Biochemist: The target is PknH, a mycobacterial serine/threonine-protein kinase, and the binder is a 79-residue minibinder.

Target: MTRARRLRVAALCAGSVSLTLVAAGCSQPPAPQPAASHLVPDSALNGLLLDPRDIQSVMNGAPLIADPVNSAMDDNRNLLPNLNCLGVWHPGETAIYGAPDTPGAWSSVRRQLLRAPGNDQWRSSVVQSVTSYPTQDAARDFLAQSADRWARCTNHTVNITLNDQRLPRWRSGELDAAPDRLRMPISRTAGTASSSCEHVISLRTNVVIDVLACAPRTTDVSQASEIADRIASHVPTAE

Starting binder: MVDYDDPDDVREYLSKLGESFKSFGVPESIIDDILEENSDEDIVEFVKLVKTSDFSSFLSVINNLKKANLSLNIKISFD

A model of the two together, with the target as the first chain:
């Protein structure tokens, strides 16, 4: 009775399947951390964005022209008297997302503007953006902070004059908040022409998806929600 | 493209940008005021700011006007 125990252990695994296959399958359970298996690396962010043709399809065929993808945020921190509202009106602000060099800060951003040029009406436009965080909890903290900020900016009107000339008024609507999604309708009143926008921030794993979509002649848009959902579908799932 | 050493080229570029500003609700007469009321140096610095900024929203347009050292009276308030 020498090494028969050794061969029987190998034979048991080999009996049902190849010894190497069974041992490999049994000894390599996929034990990725759920957050780690879903974490989007910075190099994958650009691939999450929708192609311009997909954006055009969501925007009812508006002939949007895409700017190059930008890997930087804007800094408009002193535009408004109330910083809480800046993130409602404009995606991708460093005053809202914070500086990238602090613990738990965002790592990378990919942001793209698309516009339908050359008509007499308020043009169709889309800002699509994705921002990565080092962890899912850090991205969740950003969304929670944004929910609190947006709740303070419901049903607001922005009044701007330039050299005593009044600009069209922008008005925010009601906040629709969920654990992984914020939505706010925004309207622009421009004399005989009105425009409707939707701003959506949503969360998938460590990625914040931040989309503003505007179109003329509509008051109940879901185009930013559709774009955000399609971007989210590009994020791999653990399943 | 834009020759920043040629103020006439820069002013022509800004005039053409008026169409984009109009689509965000800035009247073209504001572009005319900027062109008439500001020095070549201030216009050049404004156009440099505009070209390095992402004009993705109405408010970013207004903020860039506010950051610029222009003779332009800007008032912003909320209801």
């Amino acid at each position: 009775m020498t090494r028969a125990r050794r061969l029987r252990v190998a034979a048991l695994c080999a009996g049902s399947v190849s010894l190497t296959l069974v041992a490999a399958g049994c000894s390599q359970p996929p034990a990725p951390q759920p957050a780690a298996s879903h974490l989007v690396p910075d190099s994958a962010l650009n691939g999450l964005l929708l192609d311009p043709r997909d954006i055009q399809s969501v925007m009812n065929g508006a002939p949007l022209i895409a700017d190059p993808v930008n890997s930087a945020m804007d800094d408009n921190r002193n535009l408004l008297p109330n910083l809480n509202c800046l993130g409602v009106w404009h995606p991708g602000e460093t005053a809202i997302y914070g500086a990238p060099d602090t613990p738990g800060a965002w790592s990378s951003v990919r942001r793209q503007l698309l516009r339908a040029p050359g008509n007499d009406q308020w043009r169709s436009s889309v800002v699509q953006s994705v921002t990565s965080y080092p962890t899912q909890d850090a991205a969740r903290d950003f969304l929670a902070q944004s929910a609190d900020r947006w709740a303070r900016c419901t049903n607001h009107t922005v009044n701007i004059t330039l050299n005593d000339q009044r600009l069209p008024r922008w008005r925010s609507g009601e906040l629709d908040a969920a654990p992984d999604r914020l939505r706010m309708p925004i309207s622009r009143t421009a004399g005989t022409a009105s425009s409707s926008c939707e701003h959506v921030i949503s969360l998938r794993t460590n990625v914040v998806i931040d989309v503003l979509a505007c179109a003329p002649r509509t008051t109940d848009v879901s185009q930013a929600s559709e774009i955000a959902d399609r971007i989210a579908s590009h994020v791999p799932t653990a399943e | 493209m834009v020759d920043y050493d040629d103020p006439d080229d820069v002013r022509e570029y800004l005039s053409k940008l008026g169409e984009s500003f109009k689509s965000f609700g800035v009247p073209e007469s504001i572009i005319d005021d900027i062109l008439e009321e500001n020095s070549d140096e201030d216009i050049v610095e404004f156009v440099k700011l505009v070209k390095t900024s992402d004009f993705s929203s109405f408010l970013s347009v207004i903020n860039n006007l506010k950051k610029a050292n222009l003779s332009l009276n800007i008032k912003i308030s909320f209801d």

What is the site like?

Structural biologist: The binder's terminal strand pairs with target residues T157 to T161, while its helices and loops cover a hydrophobic patch including target L79, L80, W89, I160 and L162. All structures and binding effects here are computed, not measured. Each variant is compared with the template, the best design so far.

Biochemist: What does K22A+L59I+I74Y do?

Structural biologist: It ranks far worse, with no reliable pose. In the template, binder L59 rests against target L79, L80 and W89, I74 meets target L162, and K22 has no steady partner. Altered branching at 59 or extra bulk at 74 may spoil the fit.

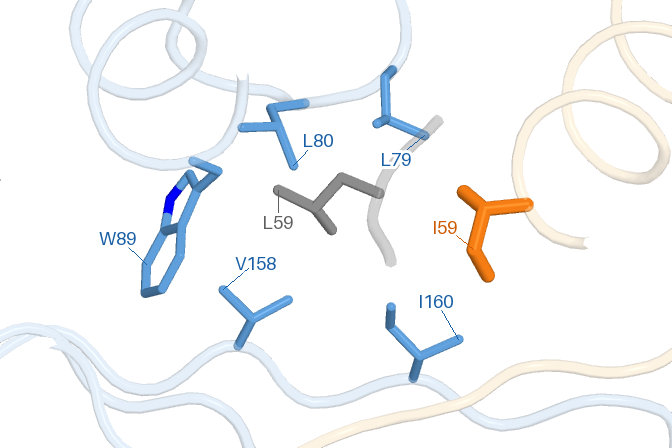
L59I is overlaid on the earlier pose, with the old side chain gray, the new orange, and target residues including L79, L80 and W89 blue. Dashes in these pictures mark polar contacts in a single prediction; the description keeps to bonds found in a majority of the models.

Biochemist: And G25L+S77D+D79F?

Structural biologist: Predicted binding is much weaker, and placement is uncertain. Binder S77 and D79 pair with the target's backbone, and D79 also hydrogen-bonds to target N159, which a phenylalanine side chain cannot do. Replacing G25 may also strain its loop.

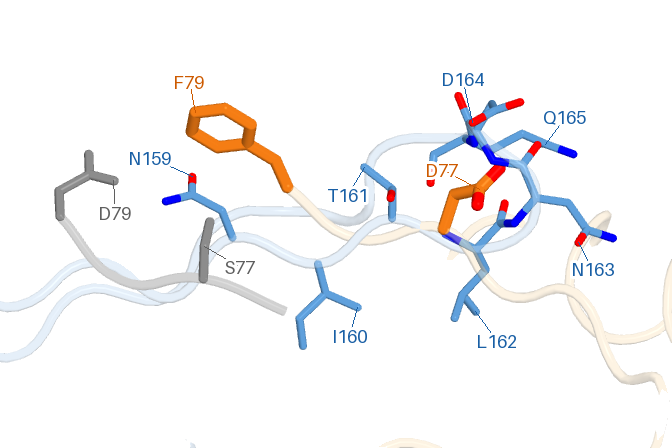
D79F+S77D is overlaid on the earlier pose, with target N159, I160 and T161.

Biochemist: What about S29E+F78I?

Structural biologist: The predicted effect is strongly negative. Binder S29 originally hydrogen-bonds to target Q165, and F78 lies against target L80, P81, H156 and V158. No dependable pose emerges, and either mutation could be responsible.

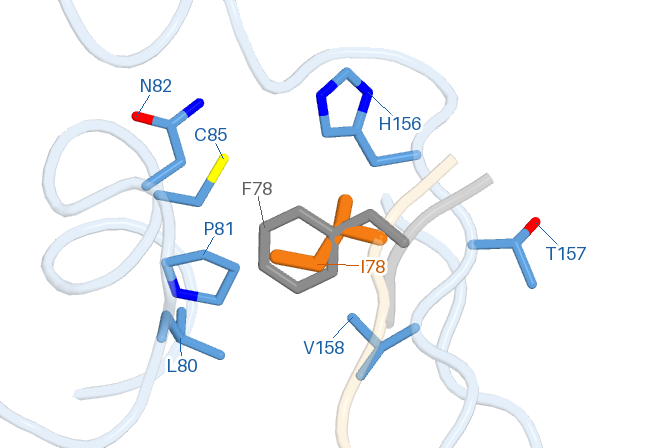
F78I is shown with target L80, P81, H156 and V158.

Biochemist: How does S29H+I30W+I76L fare?

Structural biologist: It ranks far worse and cannot be placed confidently. Besides changing S29, it alters binder I30, against target L162, and I76, against target I160. Tryptophan may be too large for the space at 30.

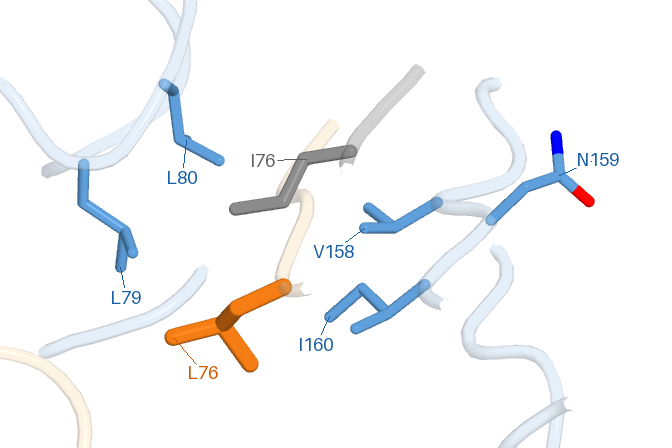
I76L is overlaid on the earlier pose, near target V158 and I160.

Biochemist: And L17M+E19T+N73D?

Structural biologist: It is predicted to bind better and becomes the template. Binder M17 and T19, in the first helix, make no steady target contact. D73 keeps the backbone bonds to target N163 but sits near the like-charged target D164. Binder N63 gains a hydrogen bond to target D75's backbone, yet the contacts do not clearly explain the gain.

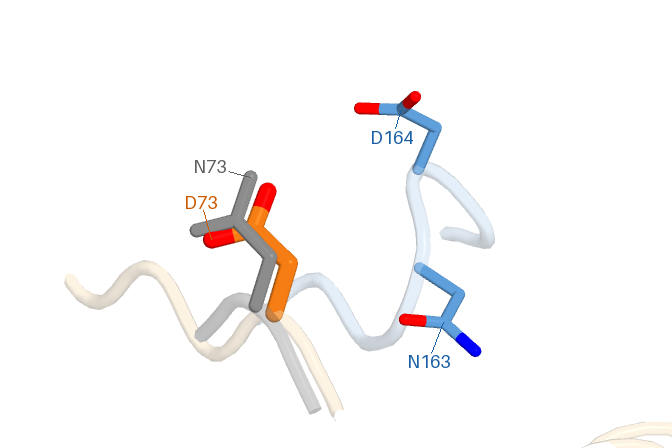
N73D is shown beside target N163 and D164.

Biochemist: What happens with S20D+D33E+I62D?

Structural biologist: Binding is far less likely, by the model, and the pose is unresolved. Binder S20 only grazes the target and D33 hydrogen-bonds to target N163, but I62 nestles among target L79, I160, L162 and L167. Burying a charge there is probably costly.

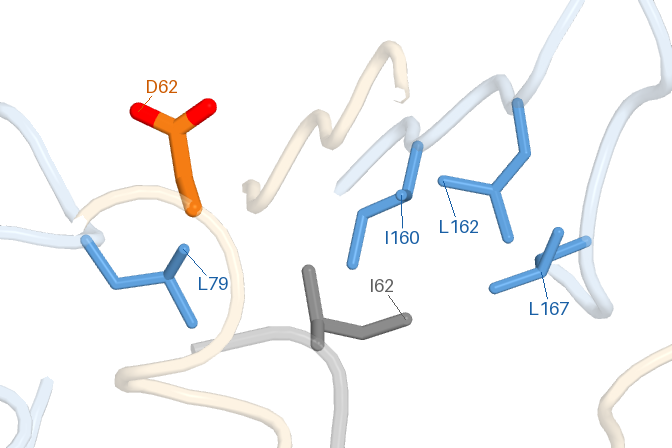
I62D is overlaid on the earlier pose, among target L79, I160, L162 and L167.

Biochemist: And E37M+F58N?

Structural biologist: It ranks far worse. Binder position 37 only brushes target N163 either way. At loop position 58, asparagine keeps contact with target W170 but loses target I160, so it may give up packing without adequate compensation.

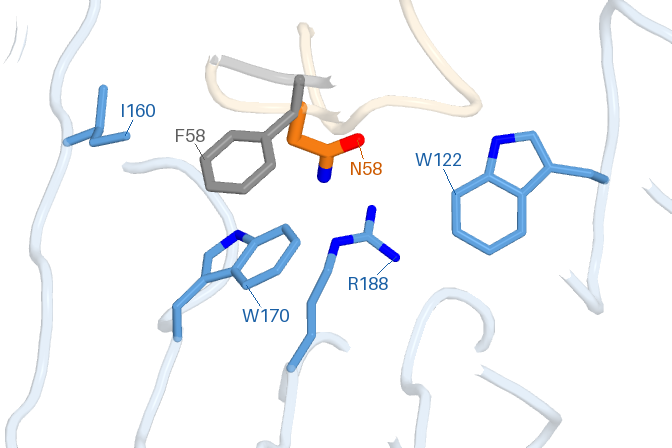
F58N is shown with target I160, W170 and R188.

Biochemist: What about N63Q+K66Y?

Structural biologist: Predicted binding is much weaker, without a credible pose. From the binder's fourth helix, N63 hydrogen-bonds to target D75 and N76, and K66 to target N78's backbone. These bonds may depend on side-chain reach and shape.

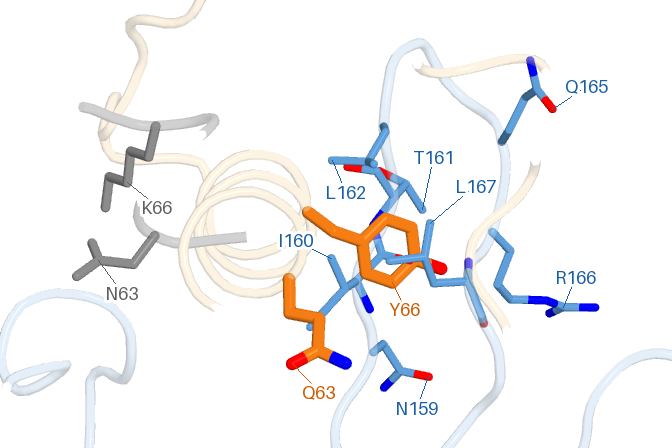
N63Q+K66Y is overlaid on the earlier pose, with target I160, L162 and L167.

Biochemist: And S23N+L59K?

Structural biologist: It is predicted to bind far worse, with no settled placement. In the template, binder S23 hydrogen-bonds to target R115 and L59 touches target L79. Lysine's charge probably suits that hydrophobic surface poorly.

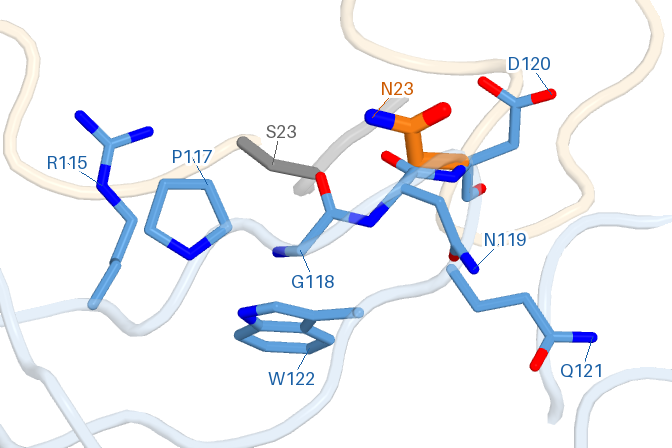
S23N is overlaid on the earlier pose, near target R115 and D120.

Biochemist: How about K22N+S29T+F78H?

Structural biologist: It ranks worse. Binder N22 merely skims target R188, and T29 retains the bond to target Q165. H78 hydrogen-bonds to target H156 but gives up target L80, P81 and N82, suggesting that the polar bond does not repay the lost packing.

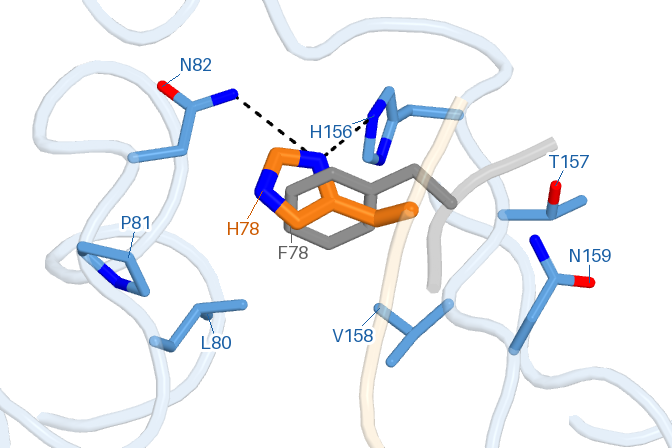
F78H is shown with target L80, P81, N82 and H156.

Biochemist: And I30T+F55I?

Structural biologist: The predicted effect is strongly negative, leaving the pose uncertain. Binder F55 hardly reaches target L113, whereas I30 sits against target L162. Smaller, more polar threonine may cover that leucine poorly.

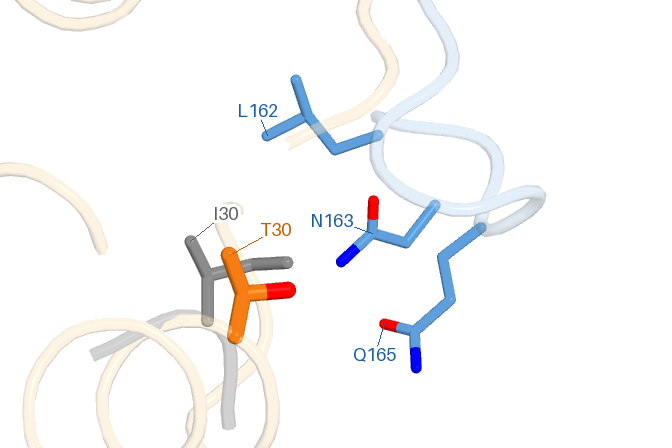
I30T is shown with target L162, N163 and Q165.

Biochemist: What does S29D+K75R+D79S do?

Structural biologist: It ranks far worse, with no trustworthy pose. It puts at risk the hydrogen bonds from binder S29 to target Q165 and binder D79 to target N159, plus K75's salt bridge with target D164. Their contributions cannot be separated.

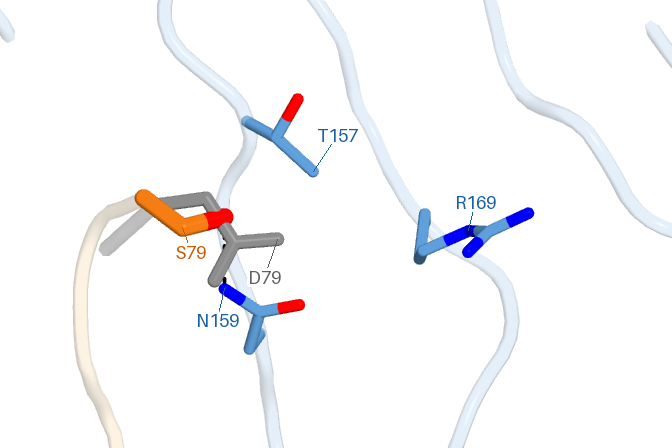
D79S is shown with target T157, N159 and R169.

Biochemist: And D54S+F58E?

Structural biologist: Predicted binding is stronger, making this the template. Binder S54 keeps a hydrogen bond to target N70, losing both a salt bridge with target R111 and a like-charge pairing with target D74. E58 loses target I160 but still lies against target W170, now hydrogen-bonding to it and forming a salt bridge with target R188. That may supply the compensation asparagine lacks, though either mutation could drive the gain.

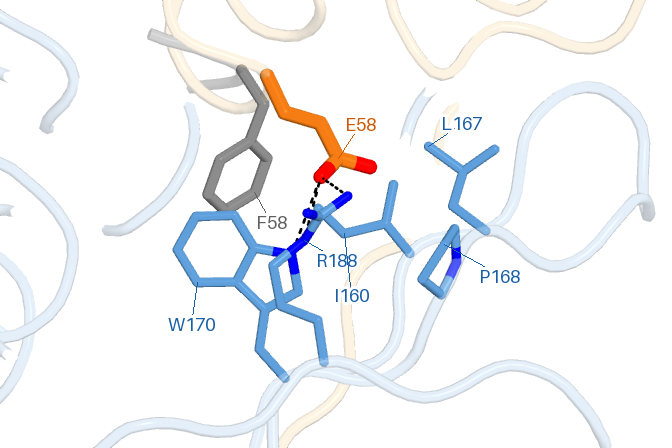
F58E is shown with target I160, W170 and R188.

Biochemist: What about E58P+L65M?

Structural biologist: It ranks about the same, so the template stays. Binder P58 trades glutamate's polar bonds for contact with target W89, and M65 settles against target L162. Binder I62 loses target L79 and L167, so gains and losses may cancel.

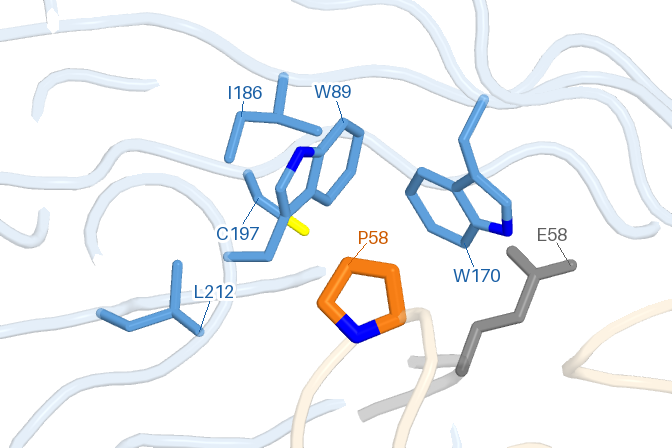
E58P is shown with target W89 and W170, the old binder overlaid on the new pose.

Biochemist: And I30S+I62L?

Structural biologist: By the model, it is far less likely to bind, and placement is unreliable. Both binder isoleucines contact target L162. Serine removes hydrophobic bulk and leucine shifts the branching, and either might loosen that cluster.

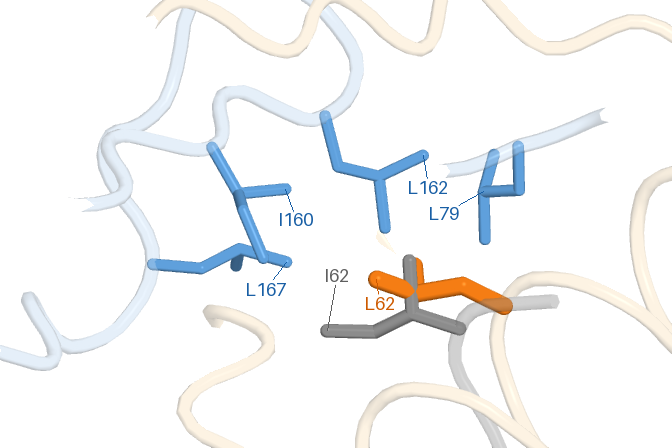
I62L is shown among target L79, I160, L162 and L167.

Biochemist: How does E58P+F78I fare?

Structural biologist: It ranks better and becomes the template. Binder P58 exchanges target W170 and R188 for nonpolar contacts with target W89 and C214. I78 keeps target L80 and swaps target N82 and V158 for P81, C85 and H156. The binder's first helix also gains hydrogen bonds to target D120 and R188. Since F78I ranks far worse alongside S29E on the starting design, its value appears to depend on context.

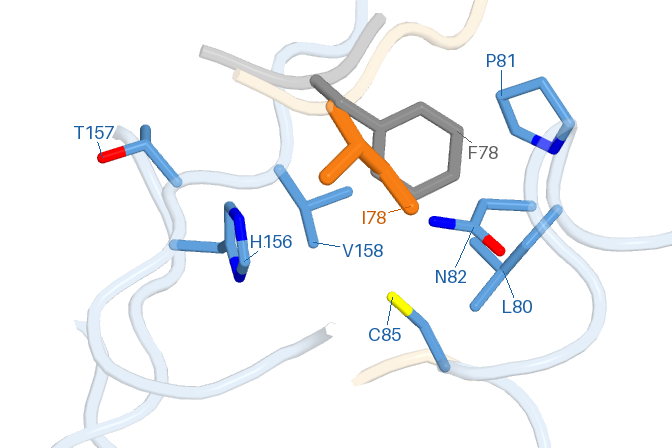
F78I is shown with target L80, P81, C85 and H156.

Biochemist: And I62W+D73E?

Structural biologist: Predicted binding is much weaker. Binder E73 makes the same contacts as aspartate. W62 keeps target I160 and adds target L167, while binder K66 loses its packing against target L79. Crowding is plausible, but the contacts hardly explain so large a drop.

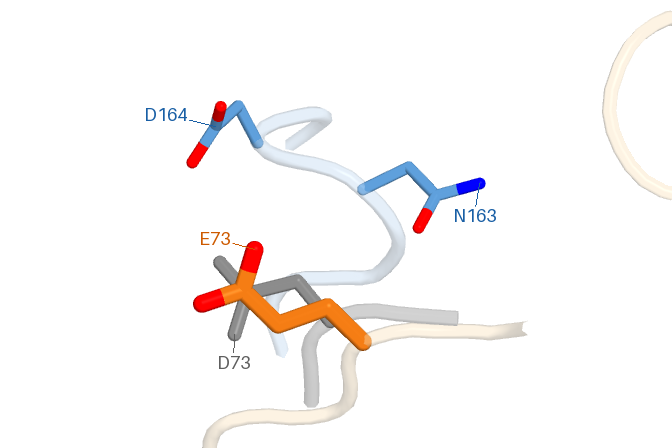
D73E is shown beside target N163 and D164.

Biochemist: What about S29E+F55P+L65M?

Structural biologist: The predicted effect is negative. Binder P55 gains packing against target L113 and M65 keeps target L162, but E29 loses the hydrogen bond to target Q165. Binder P58, L59 and K66 also lose packing against target W89, W170 and L79, respectively, which may outweigh the gain.

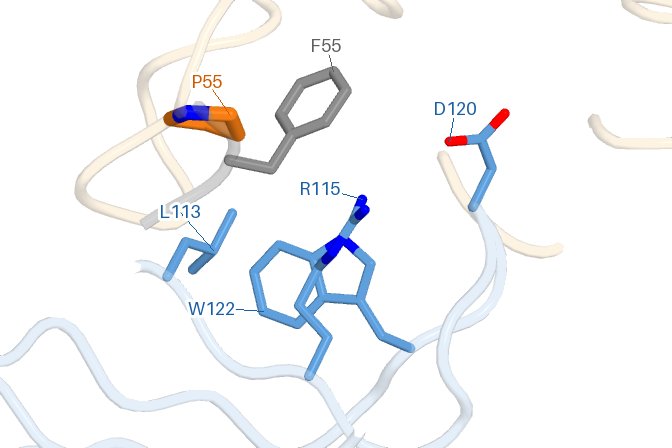
F55P is shown with target L113, R115 and W122.

Biochemist: Which design is best overall?

Structural biologist: The one carrying L17M+E19T+D54S+F58P+N73D+F78I. It ranks far better than the start and has a confidently predicted interface.

Its sequence: MVDYDDPDDVREYLSKMGTSFKSFGVPESIIDDILEENSDEDIVEFVKLVKTSSFSSPLSVINNLKKANLSLDIKISID

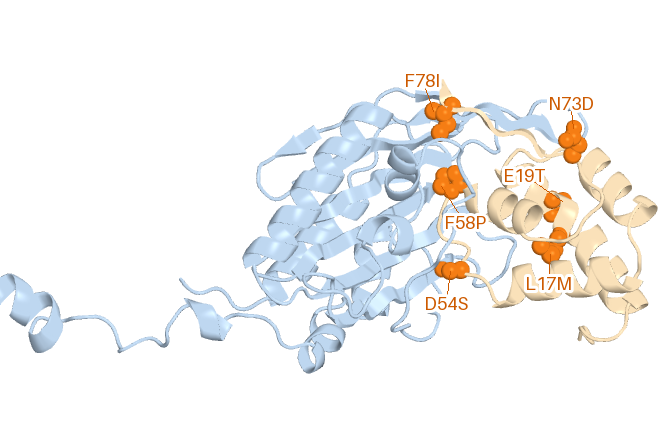
The final complex shows the target pale blue, the binder pale orange, and side chains that differ from the start as orange spheres.

Biochemist: What does this target want from a binder?

Structural biologist: The predictions favor backbone pairing of binder residues 73 to 79 with target T157 to N163, beside closely fitted aliphatic side chains. Binder I30 and I74 cover target L162, I62 and I76 cover target I160, and L59 meets target L79, L80 and W89. Binder position 78 seems to prefer a hydrophobic residue, while 58 accommodates either glutamate reaching target R188 or proline against target W89.

Around that core, they favor keeping the hydrogen bonds of binder S29, D33, N63, K66 and D79. They argue against charge at 59 or 62, reshaping I30 or I62, and replacing S29, although each warning rests on mutations made in combination.